# Side-chain changes in a minibinder against an OB-fold protein

The target is an OB-fold nucleic acid binding domain-containing protein from Pseudomonadota.

Target sequence: MKKKIFTGLVLLSLFSMPGFAHHSGAMFDYSQLIEVTGVVKQFQYTNPHSWLIVDVTNEDGSVTTWGFEAEGPSSLMRAGIRRGDLPPGTPITIRGNPISDGRPAAAWFDAVINGETMNPGNGFAINPADE

Starting binder sequence: MIDDEANWSPVERELWAQALKDAGGDPELAEAAFSYVQVKAKKKPLSPDELRRKYREAMRDYKEFKAAQ

Predicted structure:
Amino acid sequence: MKKKIFTGLVLLSLFSMPGFAHHSGAMFDYSQLIEVTGVVKQFQYTNPHSWLIVDVTNEDGSVTTWGFEAEGPSSLMRAGIRRGDLPPGTPITIRGNPISDGRPAAAWFDAVINGETMNPGNGFAINPADE
Amino acid sequence: MIDDEANWSPVERELWAQALKDAGGDPELAEAAFSYVQVKAKKKPLSPDELRRKYREAMRDYKEFKAAQ
Repeated sequence: MKKKIFTGLVLLSLFSMPGFAHHSGAMFDYSQLIEVTGVVKQFQYTNPHSWLIVDVTNEDGSVTTWGFEAEGPSSLMRAGIRRGDLPPGTPITIRGNPISDGRPAAAWFDAVINGETMNPGNGFAINPADE
Repeated sequence: MIDDEANWSPVERELWAQALKDAGGDPELAEAAFSYVQVKAKKKPLSPDELRRKYREAMRDYKEFKAAQ
């Protein structure tokens, strides 16, 4: 897909598009929405991105530590999510767009905690069924 | 800010005025703490006193975050 007449671009033309030179910036697979259930290990409420760290106990009893990425504190606060809302030990079911390389990480779409939905909201993650 | 100001409840109008005072000229802080309360109010019915408490918690948390920068 080309944004402009080809003539205007391109030594290294396959990989030198403005703003997209070598990687389009896509680390997350936005075609997928995964869901895990676990326990909050840590909520890192930081700039430029916050991280919700969740421990998931696998069937064999081992623990996989997941990281769910979100935008920074101002964005989270505007979405109704403050630093103190997610203390360590909180049971959580959380959904997100998984990282493309198979690591236990995702862009945070939403979560359910004690029957209440939390949604960071700003298009950082998506539900592909709604697209 | 998630609604037109014309639609704010009396307690929301009170809390916006309080946020401007508490923020001391930081509009991002005022908006962040106020928007937190508006989102919580839309998720379930909360009394004015519950909204005031949630506002104080949000303002405190965001101030603590800013101070740690």

All structures and effects described here come from computation, and none has been measured experimentally.

## Helix 2 of the binder

E31→F/Y36→W appears detrimental to predicted binding relative to the starting design, which remains the running best. In that design, E31 rests against the target's R78, while Y36 lies across target residues M77, G80, I81 and R82 and hydrogen-bonds to R82. The mutant cannot be placed on the target with confidence. Phenylalanine removes a negative charge beside an arginine, and tryptophan replaces a hydroxyl-bearing ring with a bulkier one; either could be responsible.

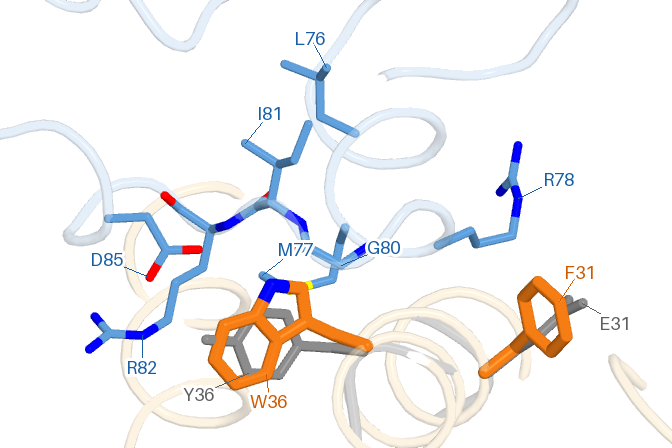
E31→F/Y36→W overlaid on the earlier pose near target M77, R78 and R82, with old side chains gray, new ones orange and target residues blue. In every panel, a dashed line is a polar contact in that particular model; a bond that most other predictions lack is treated as absent in the text.

S35→N/V39→L vs. the running best: weaker predicted binding. S35 sits against the target's R78, and V39, one helical turn along, covers its A79 and G80. Both replacements are larger, and the mutant has no reliable binding mode. Crowding is plausible where a helix approaches such small target residues, although the two changes cannot be separated.

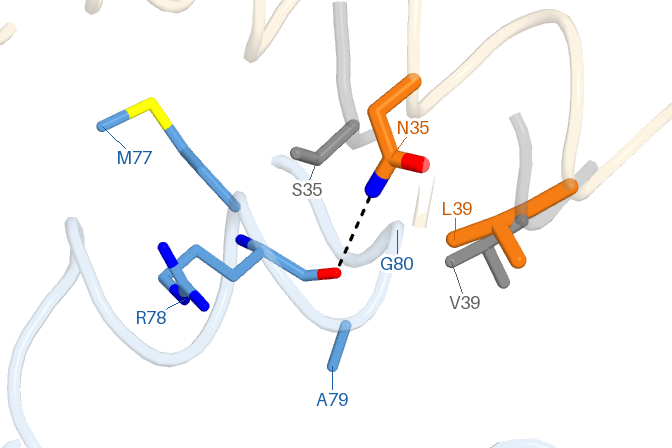
S35→N/V39→L, with target M77, R78, A79 and G80.

## Helices 2 and 3 around the target's M77

A32→D/Y62→E, applied to this binder, yields a much tighter predicted binder of the target, and the mutant becomes the running best. On helix 2, A32 touches only the target's M77; D32 keeps that contact, hydrogen-bonds to S74 and forms a salt bridge with R78. On helix 3, Y62 covers the target's P73, S74 and M77, whereas E62 stays against M77 and reaches Y45, to which it hydrogen-bonds. Elsewhere, binder Y36 gains contact with target D85, while binder E28 and F65 lose their packing against target S74 and T46, respectively.

The pair probably helps by supplying partners for polar groups around the target's methionine. How the gain divides between the two changes is unknown.

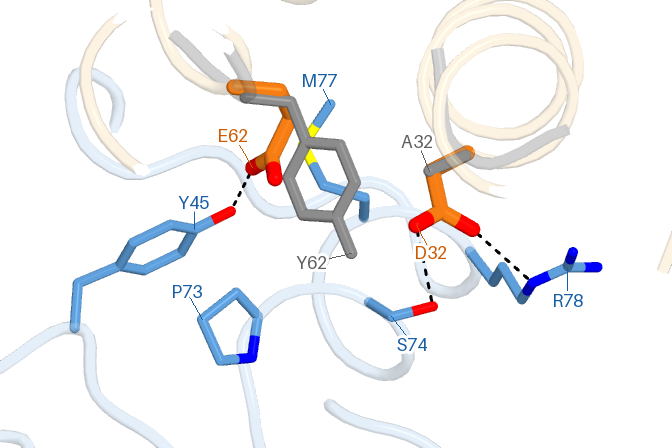
A32→D/Y62→E, with target Y45, P73, S74, M77 and R78.

Judged against the running best, the D32→Y/D61→A mutant's predicted hold on the target is far looser. Tyrosine removes the carboxylate that pairs with the target's S74 and R78. Alanine removes another on helix 3, where D61 forms a salt bridge with target R82 and a hydrogen bond to the backbone of G84. No dependable pose emerges, perhaps because both helices give up a charged anchor at once.

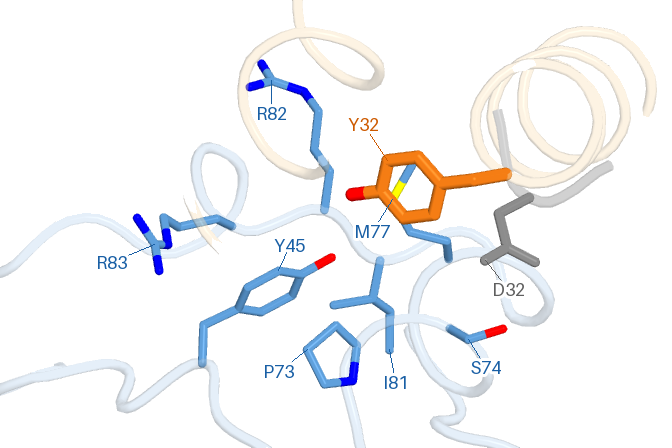
D32→Y overlaid on the earlier pose, with target residues including S74, M77 and R82.

The binder is changed by Y36→F. What follows for predicted binding is severe impairment. Y36 lies over the target's M77 and the G80–R82 loop, reaches D85, and hydrogen-bonds to both R82 and D85. Phenylalanine keeps the ring and lacks only the hydroxyl, yet the mutant's placement becomes uncertain. Because this change stands alone, it suggests that the site needs the tyrosine's hydrogen bonding as well as its flat surface.

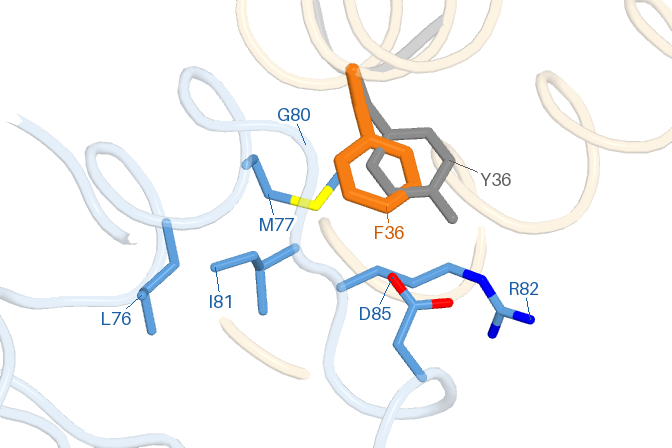
Y36→F overlaid on the earlier pose, with target residues including M77, R82 and D85.

## Charged contacts at the target's E116, R78 and R82

Carrying M1→I/K43→L, the modelled complex with the target appears much less stable than the running best. The binder's M1 only grazes target R78. K43, on helix 2, meets a target strand, forming a salt bridge with E116 and a hydrogen bond to the backbone of T117. Leucine's side chain can make neither interaction, which may explain the lack of a settled pose, but a contribution from position 1 cannot be excluded.

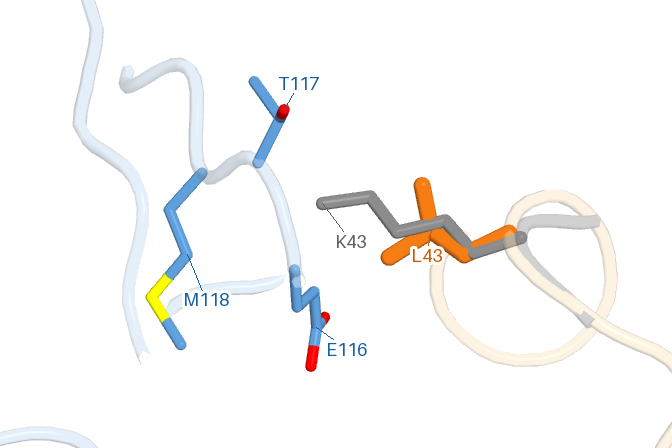
K43→L overlaid on the earlier pose, with target E116, T117 and M118.

D32→T/F65→V appears strongly detrimental to predicted binding. T32 still touches the target's S74, M77 and R78, but it trades the salt bridge to R78 for a hydrogen bond and loses the bond to S74. On helix 3, F65 spans target Y45, P73 and R83, whereas the shorter valine reaches only P73.

The rest of the interface adjusts: binder A58 meets target M77, and binder E62 hydrogen-bonds to target S74. However, the binder's Y36, K40 and D61 lose their respective links to the target's D85, E116 and G84. The new contacts seem not to repay the combined loss of charge pairing and aromatic surface.

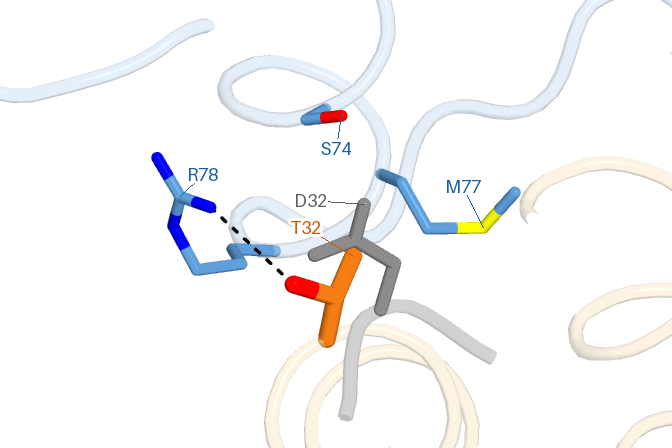
D32→T, with target S74, M77 and R78.

Y36→Q/E57→Q vs. the running best: far weaker predicted binding. Glutamine at position 36 can hydrogen-bond but has no ring to lay over the target's M77 and G80–R82 loop. At position 57, on helix 3, it neutralizes a glutamate that forms a salt bridge with target R82. The resulting pose is too uncertain to interpret. Given the sensitivity of Y36, its replacement may be enough to account for the outcome.

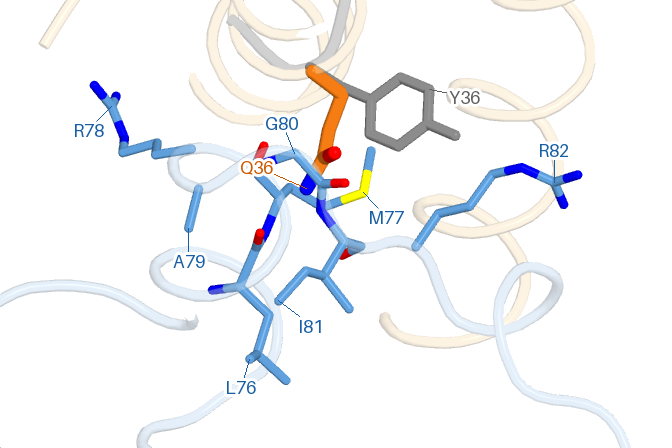
Y36→Q overlaid on the earlier pose, with target residues including M77, G80, I81 and R82.

E57→L, applied to this binder, yields a tighter predicted binder of the target and is carried forward in the new running best. Leucine gives up the salt bridge to the target's R82 but still lies against that residue. Arginine has a hydrocarbon stem that can accept nonpolar contact, and binder D61 already pairs with its charge. A second acid may therefore be worth less here than leucine, which also favors helical structure.

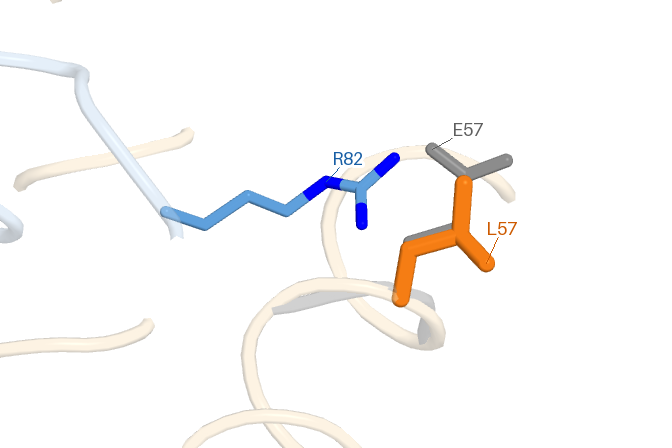
E57→L, with target R82.

Judged against the running best, the E31→Y mutant's predicted hold on the target is far looser. In the running best, E31 forms a salt bridge with the target's R78 from helix 2. With tyrosine in its place, no well-defined complex is obtained. This single change, consistent with the earlier mutant containing F31, suggests that an aromatic ring is a poor substitute for an acid beside R78.

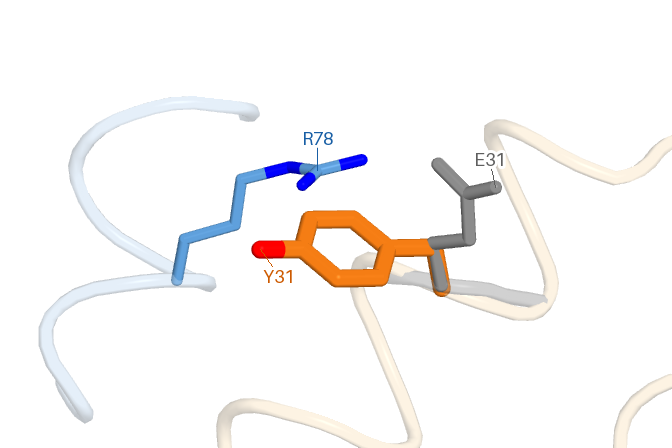
E31→Y overlaid on the earlier pose, with target R78.

## The binder's N-terminal region and its helical face

The binder is changed by S9→T/P27→A. What follows for predicted binding is enhancement, and both changes enter the running best. Position 9 lies in a loop and position 27 in helix 2, and neither makes sustained contact with the target before or after. The contacts thus do not explain the gain. An effect on the binder's own fold is possible, but it cannot be assigned to either change.

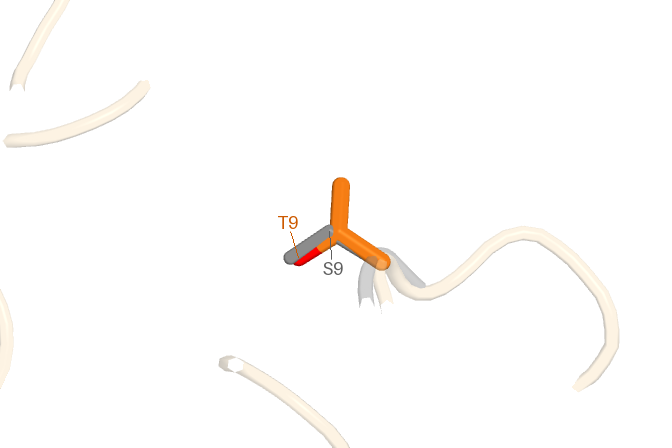
S9→T, with the old binder overlaid on the new pose and no target residue near enough to be drawn.

Carrying D3→Y/Y36→T, the modelled complex with the target appears much less stable than the running best. The binder's D3 is a loop residue with no persistent target contact. Threonine at position 36 retains a hydroxyl, but on a side chain probably too short to cover the target's M77 and reach R82 and D85 as tyrosine does. The mutant has no trustworthy pose, and position 36 is the likelier, though unproven, cause.

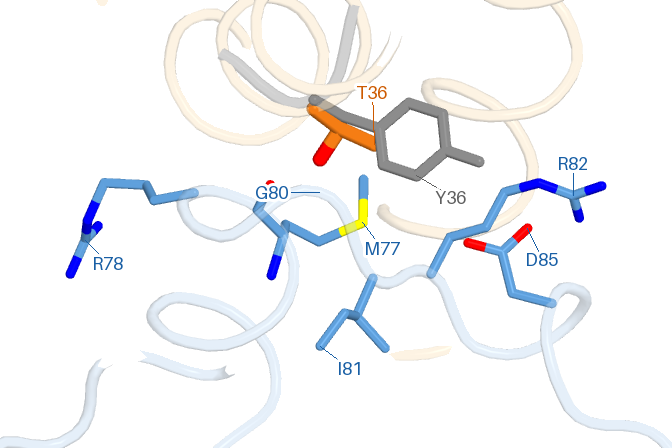
Y36→T overlaid on the earlier pose, with target residues including M77, R82 and D85.

M1→S appears strongly detrimental to predicted binding. The binder's first residue has no lasting contact with the target in the running best, yet the serine mutant cannot be positioned reliably. The contacts offer no explanation. The result also counsels caution about M1→I/K43→L, since a change at position 1 can evidently upset the prediction by itself.

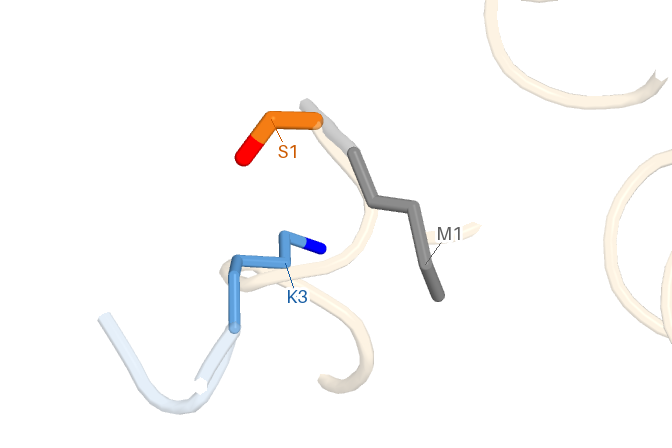
The binder's M1→S overlaid on the earlier pose, with target K3.

W8→Q/F65→L vs. the running best: far weaker predicted binding. Neither residue at loop position 8 engages the target steadily, and L65 touches the target's Y45 and P73 just as F65 does. The differences lie elsewhere: binder E62 loses its hold on target Y45, and binder Y36 loses its hydrogen bond to target R82, while binder A58 gains contact with target M77. Leucine may seat helix 3 differently, or removing tryptophan may disturb the binder's fold.

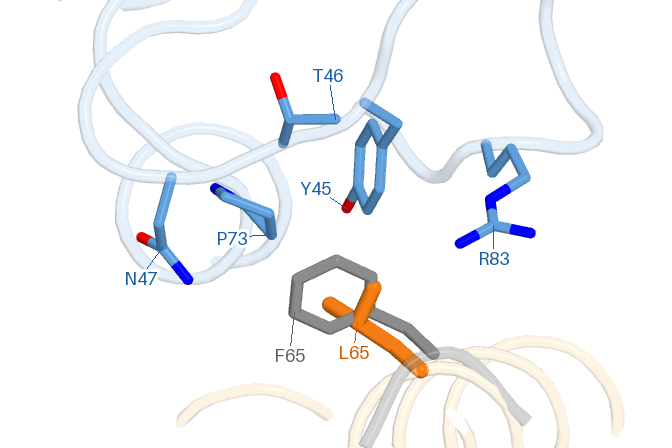
F65→L, with target Y45, T46, N47, P73 and R83.

A33→G/V39→A, applied to this binder, yields a much looser predicted binder of the target. A33 only brushes the target's M77, but glycine tends to destabilize a helix, and alanine at position 39 offers less surface to target A79 and G80. No clear binding mode remains. Together with the mutant containing L39, this hints that valine is a suitable size, though neither mutant tests that position alone.

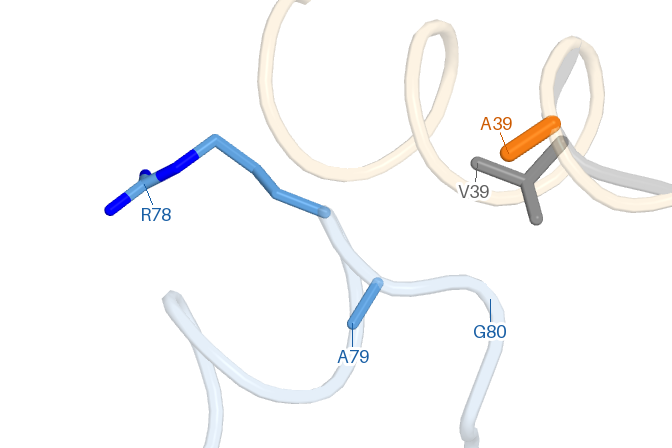
V39→A overlaid on the earlier pose, with target R78, A79 and G80.

## The strand contact and helix 3

Judged against the running best, the K43→M/F65→Y mutant's predicted hold on the target is far looser. Methionine approximates lysine's length but lacks the charged amine of K43, which lies by the target's E116 and T117. Tyrosine adds a hydroxyl to the ring that rests on target Y45 and P73. The complex is not predicted with confidence, and either the lost charge or the added polar bulk could be the reason.

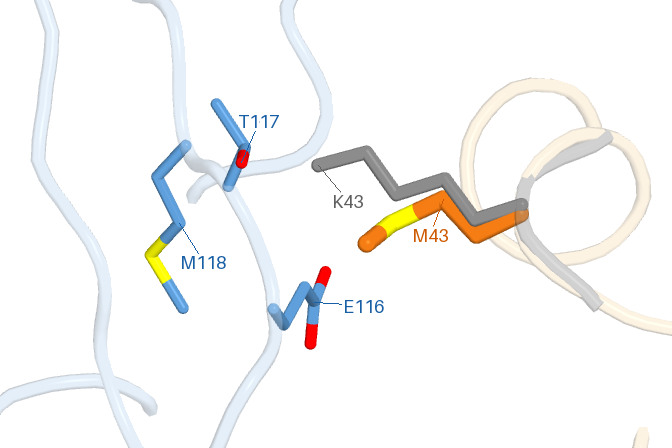
K43→M overlaid on the earlier pose, with target E116, T117 and M118.

The binder is changed by L57→Y. What follows for predicted binding is severe impairment. L57 lies against the target's R82, whereas Y57 keeps no consistent target contact and the binder shifts to a different pose. Of glutamate, leucine and tyrosine, each compared through a single change, leucine fares best, suggesting that this position suits a moderate aliphatic side chain better than a large ring.

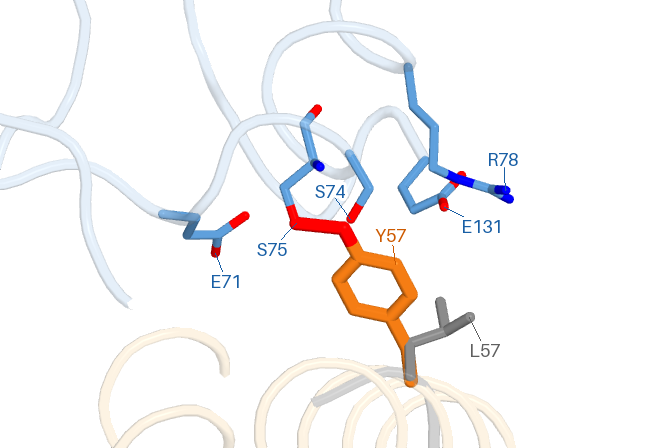
L57→Y, with the old binder overlaid on the new pose and target E71, S74, S75, R78 and E131 drawn.

Carrying D3→T/D61→S, the modelled complex with the target appears much less stable than the running best. The binder's D3 has no regular partner on the target, but D61 links helix 3 to target R82 and the backbone of G84. Serine is shorter and uncharged, so it cannot keep the salt bridge, and the mutant's pose is unresolved. This agrees with the mutant containing A61, although both carry a second change.

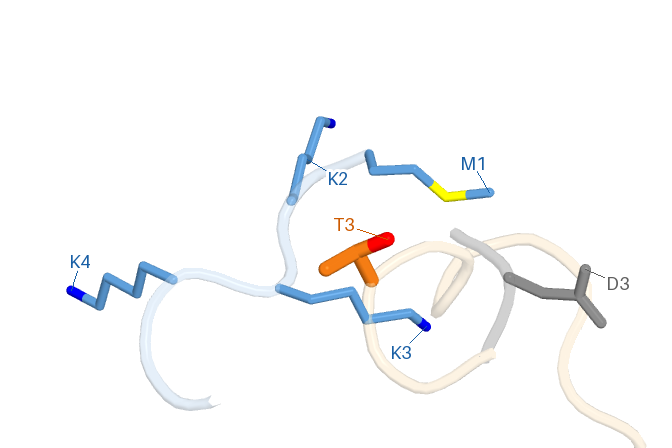
The binder's D3→T overlaid on the earlier pose, with target M1, K2, K3 and K4.

M1→K/Y36→F appears strongly detrimental to predicted binding. Lysine replaces a binder residue that lies outside the steady interface, and phenylalanine again removes the hydroxyl by the target's R82 and D85. No credible pose is found. Y36→F was already very unfavorable alone, and lysine at position 1 does not rescue it.

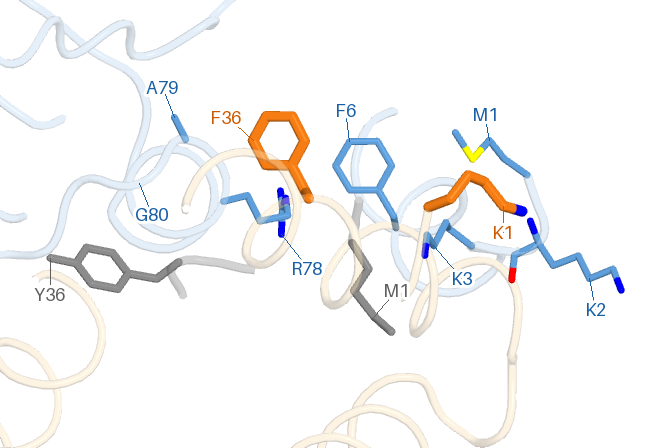
M1→K/Y36→F overlaid on the earlier pose, with target residues including K2, K3, R78, A79 and G80.

## The resulting design and the target's preferences

The best design overall carries S9→T/P27→A/A32→D/E57→L/Y62→E. It is predicted to bind far better than the starting design, and its interface is modelled with confidence.

Final binder sequence: MIDDEANWTPVERELWAQALKDAGGDAELAEDAFSYVQVKAKKKPLSPDELRRKYRLAMRDEKEFKAAQ

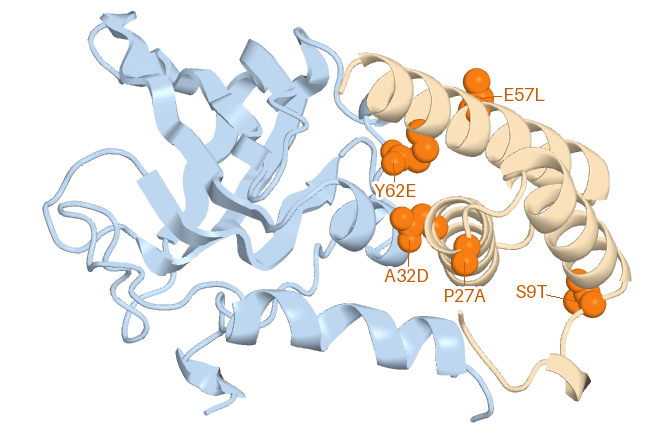
The whole final complex, with the target pale blue, the binder pale orange and the side chains that differ from the start as orange spheres.

The predictions favor a binder whose helices 2 and 3 cover the target's M77 and G80–R82 loop and satisfy the polar groups around them. The clearest preference is for tyrosine at binder position 36, combining a ring for packing with a hydroxyl by target R82 and D85. Acids are favored at binder positions 31 and 32 beside target R78, at 61 against target R82 and G84, and at 62 beside target Y45. Lysines at binder positions 40 and 43 complement target E116. The nonpolar contacts favored are valine at 39 over target A79 and G80, leucine at 57 along target R82, and phenylalanine at 65 against target Y45 and P73. Only positions 31, 36 and 57 among these are tested singly, so the other preferences rest on paired changes or on the modelled contacts alone.

The predictions disfavor replacing Y36, placing aromatic rings at binder positions 31 or 57, and, less certainly, removing the charges at 32, 43 and 61 or resizing V39 and F65. Not every salt bridge needs preserving, as E57→L shows. Nor is a residue safe to alter merely because it lacks target contacts: the predictions favor keeping the binder's M1, for reasons the interface does not reveal.